Editing a minibinder against a phasin domain-containing protein

The starting design was a 79-residue minibinder that laid two helices against a largely helical site on a phasin domain-containing protein from Desulfobacterales. All structures and outcomes here were computed, not measured in an assay.

Target sequence: MVNQNITKQLIQYNKSVFENAYTMITMLQDYATNLSSTLISQIPWFPEDAKKAIQETSDLFKEARSNYKMAVDDGFLKLQDMSFSNFDDMFRNKDN

Starting design: REELIKKIIELILETTEYINEKAVEFFEDYVKNPPKTEEERRRVNRKFNNLLDDMGEYKGELRKKIKRLIEEDEEEEEE

Co-folded model of the target and the binder:
């Protein structure tokens, strides 16, 4: 009982730290993307192909960031599953 | 005109790359040393807000550099 609660609290704490950090870096990086779009929009003769190239670079970066988040989220789910499995095994073994 | 476009793209990418470097530094520091006290949370919030202010300054500088490049190219075409 106590070990289950402590394990849950540790997993949830570390997940909260990551979520806060990820939210903050996303805001900063999206600012950079908006900066590019805002400045380029003020140049009406700027080639559309060049605008697309800049946007594609931003999209690749966002994809890499999203893949990183997905990997971390998967890690938290596995930690949660391991915590539940260990708890179930402890109860089964107690009956013996 | 092609050369002007290249210079503008380079300036934008350079500024964006610098901003991203600062964002990654902030992220890594936060994850390695998450705030544990109210005072530490306030310090992290001030650092984040200072980064936002710095990014606004970088945007202004970039806008001025782009405007100057456009003006220089127009002067060359008039001759």
């Amino acid at each position: 009982m106590v070990n289950q609660n402590i394990t849950k609290q540790l997993i949830q704490y570390n997940k909260s730290v990551f979520e806060n950090a990820y939210t903050m870096i996303t805001m900063l990086q999206d600012y950079a993307t908006n900066l590019s779009s805002t400045l380029i929009s003020q140049i009406p003769w700027f080639p559309e192909d060049a605008k697309k190239a800049i946007q594609e670079t931003s999209d690749l970066f966002k994809e890499a960031r999203s893949n990183y988040k997905m990997a971390v989220d998967d890690g938290f789910l596995k930690l949660q599953d391991m915590s539940f499995s260990n708890f179930d095994d402890m109860f089964r073994n107690k009956d013996n | 005109r092609e050369e002007l476009i290249k210079k503008i793209i380079e300036l934008i990418l350079e500024t964006t790359e610098y901003i991203n470097e600062k964002a990654v530094e902030f992220f890594e520091d936060y994850v390695k040393n998450p705030p544990k006290t109210e005072e530490e949370r306030r310090r992290v919030n001030r650092k984040f807000n200072n980064l936002l202010d710095d990014m606004g300054e970088y945007k202004g500088e970039l806008r001025k550099k782009i405007k100057r490049l456009i003006e220089e190219d127009e002067e060359e075409e008039e001759e």

The binder's N-terminal end met the target loop at W45, F46 and P47, and helix 1 ran along the target from I40 to V17. Helix 2 lay alongside, covering target M24, L28, Y31, L35 and L39. Below, residues belong to the binder unless marked as the target's. Each mutant was compared with the parent sequence, the best design up to that point, and its edits were carried forward only where stated.

1. Owing to T16L, F27Q and F48H, the complex was predicted to weaken. Q27 gave up the phenylalanine's packing against target F18, A21 and I25, L16 lost the hydrogen bond to target S36, and H48 kept only target M24. Reduced hydrophobic contact was a likely cause, though no edit was isolated.

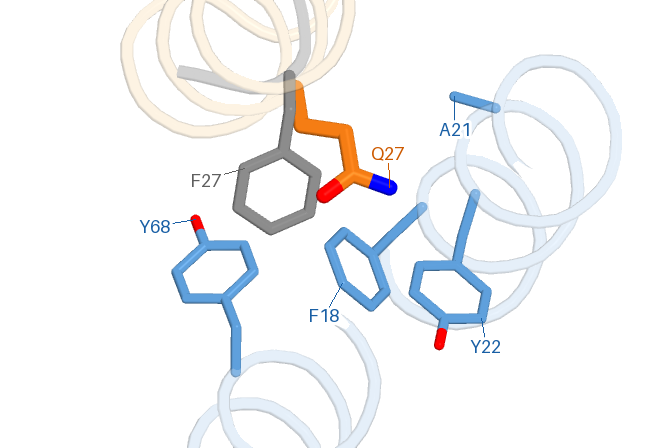
F27Q near target F18, A21, Y22 and Y68, with the old binder laid onto the new pose (old side chain gray, new orange, target blue). Throughout, dashed lines are the polar contacts of just the one model drawn; the description keeps to bonds found in a majority of the models.

2. Our calculations indicated that I5T, M55V and K59F favored complex formation. Where lysine had met only target L35, F59 also covered target A32 and S36, small residues that plausibly left room for a ring. V55 traded target L28 for A32, and T5 kept the loop contacts. All three edits were carried forward.

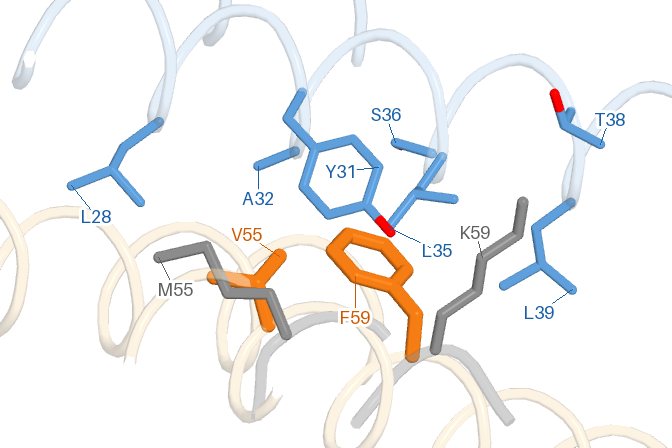
K59F and M55V beside target L28, Y31, A32, L35 and S36.

3. Put simply, Y30S, I66L and I70V made the modelled binder stick less tightly. Y30 had spanned target V17, N20, A21 and M24, a patch that serine hardly reached. V70 only grazed target W45, while L66 stayed on target L39. The two shortened side chains probably accounted for the loss.

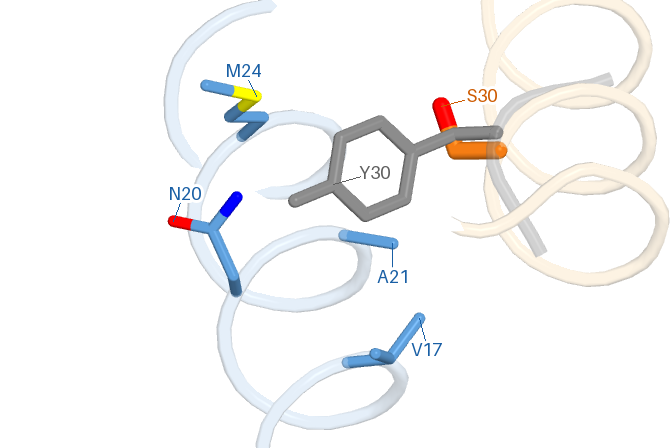
Y30S beside target V17, N20, A21 and M24.

4. The binder bearing R1K, I9Y and L51F was predicted to engage the target about as tightly as the parent sequence did. K1 retained target W45 and F51 retained target L28, while Y9 moved from target A50 to A53 and I54. The added rings brought no evident advantage.

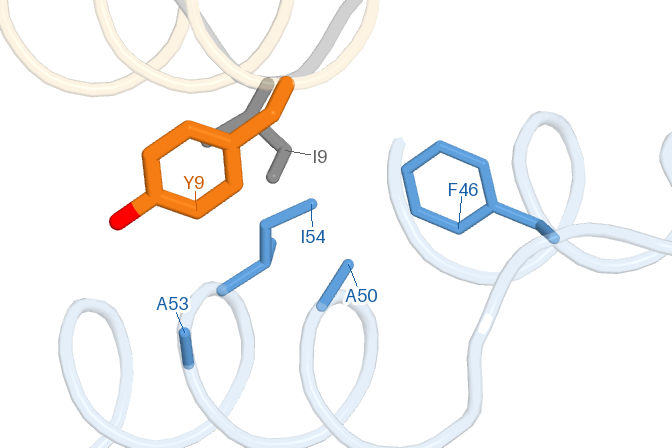
I9Y beside target F46, A50, A53 and I54.

5. With R1Y, F27Q and F59Y installed, the mutant was expected to be a far inferior binder. Y1 hydrogen-bonded to the backbone of target W45, and Y59 to target S36 and the A32 backbone. However, F27 had contacted target F18, A21, Y22, I25 and Y68, and glutamine kept only I25. That loss may have outweighed the new bonds.

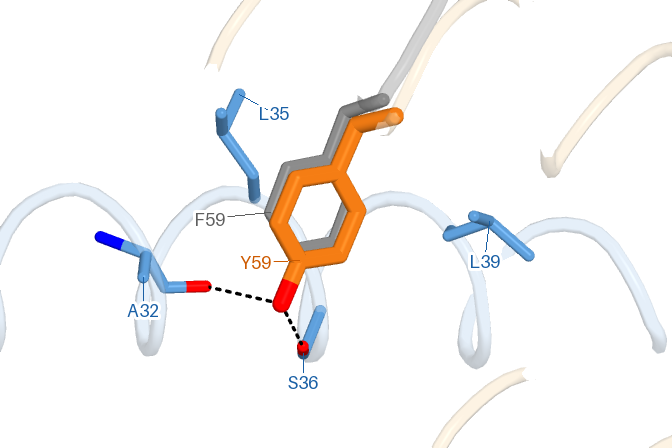
F59Y beside target A32, L35, S36 and L39.

6. Versus the parent sequence, the L4M, I12T and V31L mutant was predicted to be the stronger binder. L31 settled against target V17, F18 and A21, where valine had made only glancing contact, plausibly extending the hydrophobic cluster around F27. M4 kept target W45, and T12 kept target I54 but released I40. These edits joined the parent sequence.

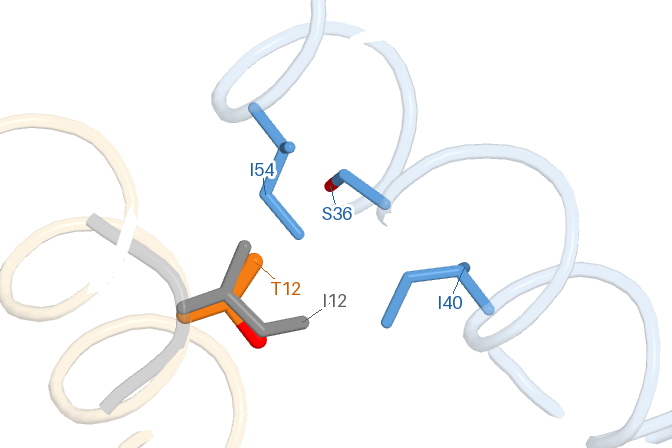
I12T beside target S36, I40 and I54.

7. Owing to M4I, I9N and R63V, the modelled complex weakened greatly. M4 had rested on target W45, I9 on target A50 and I54, and R63 on target L39. The mutant could not be placed reliably, so its contacts offered no explanation.

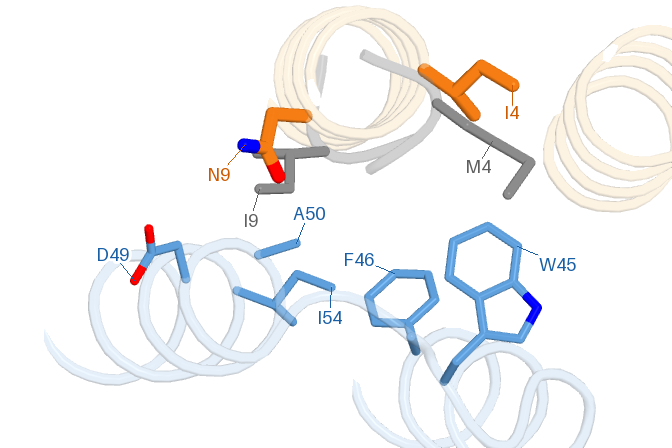
I9N and M4I with target W45, F46, A50 and I54.

8. Our calculations indicated that R1W, E17G and V24L strongly disfavored complex formation. W1 still met target W45 and L24 packed against target I25, but I9 and L13 both lost target I54. E17 had only brushed target F61, so any harm from glycine may have come from destabilizing helix 1.

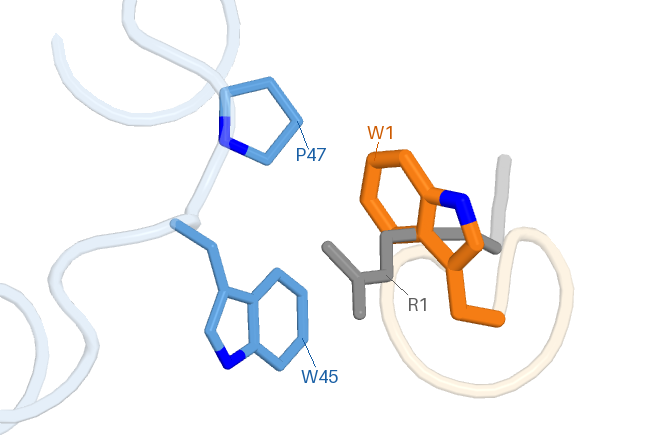
R1W beside target W45 and P47.

9. Put simply, R1W, F59I and I66D made predicted binding far weaker. No dependable pose emerged. The mutant lacked the ring that had covered target A32, L35 and S36, and carried a charge where I66 had met hydrophobic target L39. Either could have hurt, as could W1.

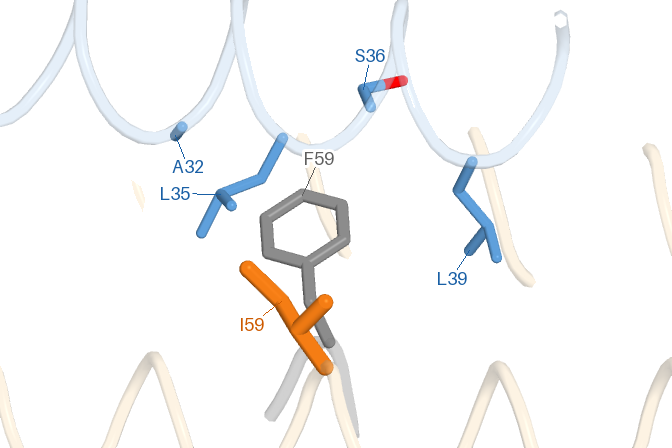
F59I, laid onto the earlier design's pose, beside target A32, L35, S36 and L39.

10. The binder bearing I9E, T15V and Y58K had about the same computed affinity as the parent sequence. Positions 15 and 58 made no lasting target contact before or after. E9 lost target A50 but kept I54, suggesting that this position could accommodate a charge.

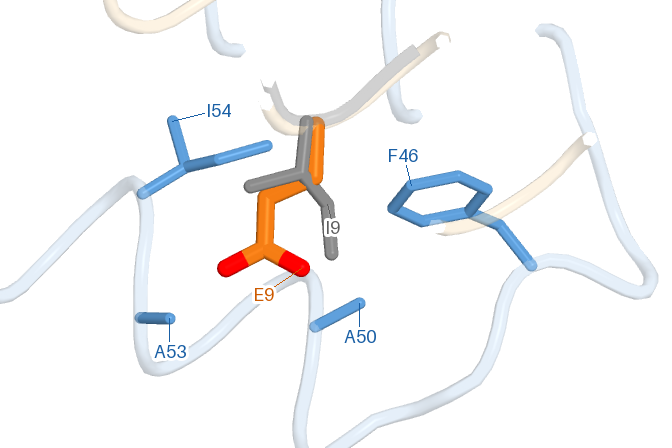
I9E beside target F46, A50, A53 and I54.

11. With I9V and T15V installed, the mutant was expected to be a roughly equivalent binder. V9 preserved the contacts with target A50 and I54, and V15 stayed off the interface, consistent with little change.

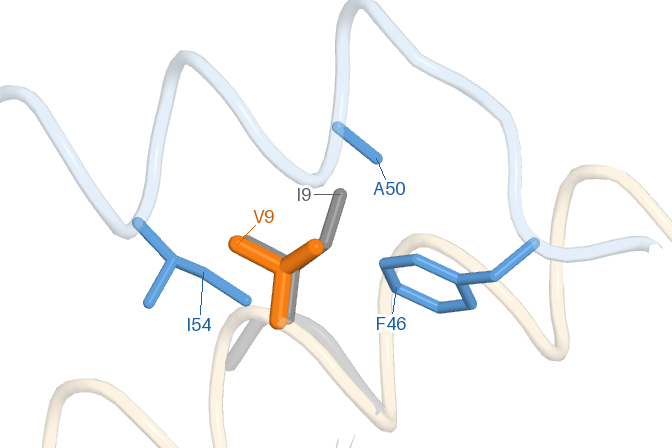
I9V beside target F46, A50 and I54.

12. Versus the parent sequence, the F27L, L31N and P34V mutant was predicted to bind much more weakly. L27 lost target F18, Y22 and Y68, and polar N31 left target V17, F18 and A21. V34 added target Y13, apparently too little to offset the thinning of this hydrophobic cluster.

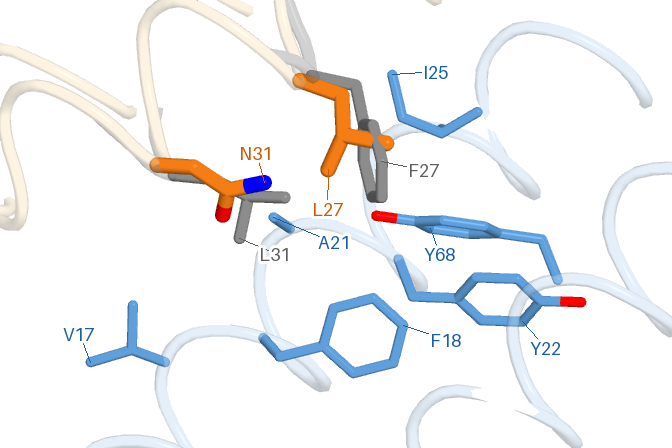
F27L and L31N beside target V17, F18, A21, Y22, I25 and Y68.

13. Owing to M4G and G56N, the complex was computed to weaken sharply. Glycine removed the side chain that had lain on target W45, while R1 also lost that tryptophan and T5 lost target F46. Position 56 still only skimmed target Y31 and L35, so a loosened hold on the loop seemed the likelier cause.

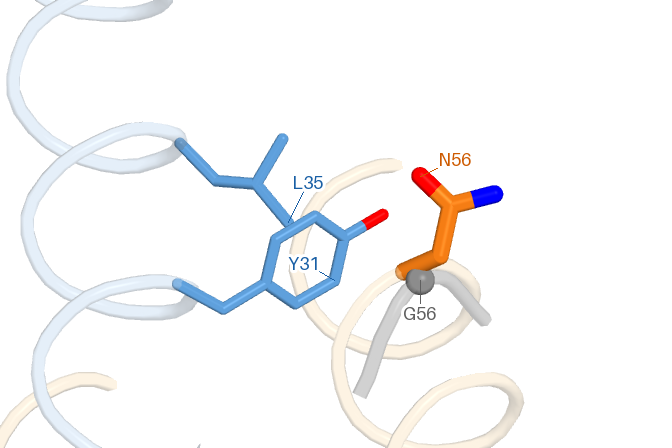
G56N beside target Y31 and L35.

14. Our calculations indicated that T16L and F48H favored complex formation. L16 exchanged target F61 for A32 and S36. H48 preserved packing against target M24, M27 and L28 while adding a hydrogen bond to the M24 backbone, which phenylalanine cannot supply. Both edits were kept. The contrast with mutant 1 implicated F27Q there, although the parent sequence had since changed.

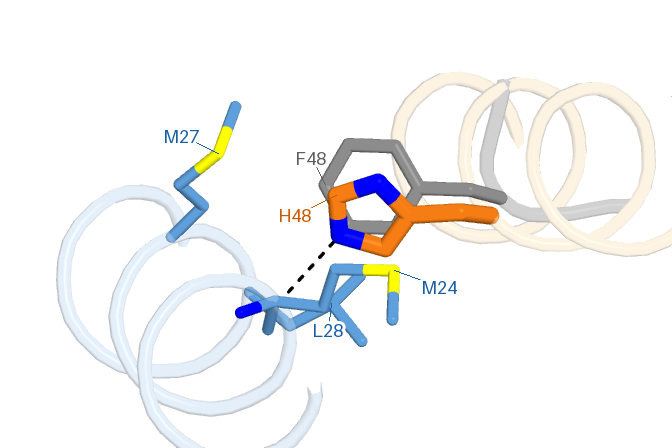
F48H beside target M24, M27 and L28.

15. Put simply, T5I, L13I and V44A left the modelled binder sticking much as before. I5 added target W45, whereas I13 lost target T57 and A44 lost target M24. L16 picked up target T57, so gains and losses may have balanced.

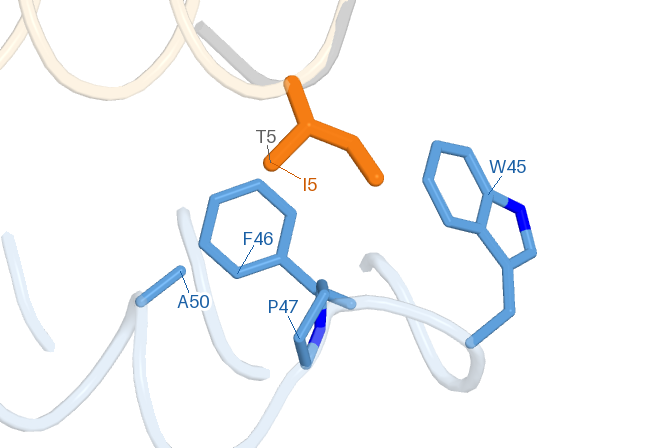
T5I beside target W45, F46, P47 and A50.

16. The binder bearing L16F, Y30L and L62F was predicted to engage the target less tightly than the parent sequence did. Both new rings reached more target residues, but the pose shifted. L30 lost target N20, A21 and M24, and binder N20 lost its hydrogen bond to target Q29. The added bulk may have displaced the helices.

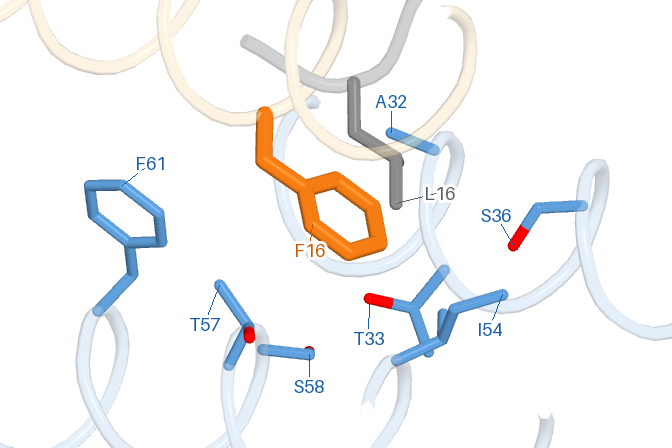
L16F beside target A32, T33, I54, S58 and F61.

17. With I19V, V55A and L62F installed, the mutant was expected to be an inferior binder. The smaller V19 and A55 both left target A32 and met L28, while F62 spread from target L39 onto L35 and S36. Again the pose moved and the bond to target Q29 disappeared, casting suspicion on the shared L62F without isolating it.

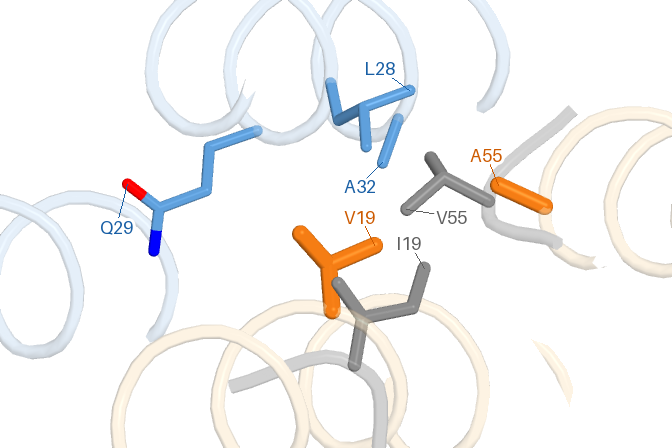
V55A and I19V near target L28, Q29 and A32, with the old binder laid onto the new pose.

18. Versus the parent sequence, the E17I, N20M and R63W mutant was predicted to bind about equally well. I17 gained packing on target F61. M20 and W63 replaced hydrogen bonds to target Q29 and Q42, respectively, with packing, apparently an even trade.

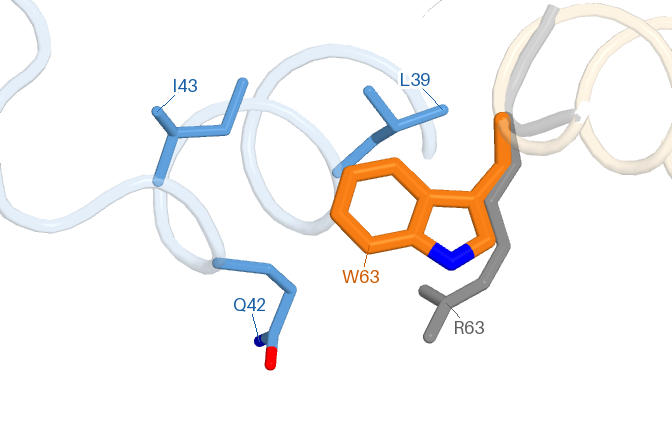
R63W beside target L39, Q42 and I43.

The best design was mutant 14, carrying L4M, I5T, I12T, T16L, V31L, F48H, M55V and K59F. It was predicted to bind far better than the starting design, with a confidently modelled interface.

Final sequence: REEMTKKIIELTLETLEYINEKAVEFFEDYLKNPPKTEEERRRVNRKHNNLLDDVGEYFGELRKKIKRLIEEDEEEEEE

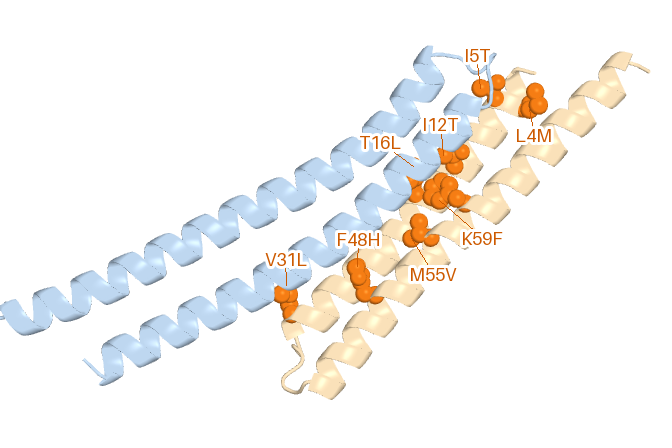
The final complex, with the target pale blue, the binder pale orange and side chains that differ from the start as orange spheres.

The predictions favored hydrophobic coverage along the whole site, although grouped edits left individual contributions uncertain. At one end, they favored aromatic F27 and Y30 with leucine at 31, against the target surface from V17 to I25. In the middle, they favored L16, V55 and aromatic F59 around target A32, and a histidine at 48 that both packed and hydrogen-bonded. At the other end, they favored a long nonpolar side chain at 4 against target W45 and a hydrophobic one at 66 against target L39. Position 9 accepted varied side chains, and extra contacts alone did not ensure improvement. Edits to avoid, judging by the mutants predicted to bind more weakly, included removing the rings at 27 or 30, putting glycine into helix 1, and placing an aromatic residue at 1, phenylalanine at 62 or aspartate at 66.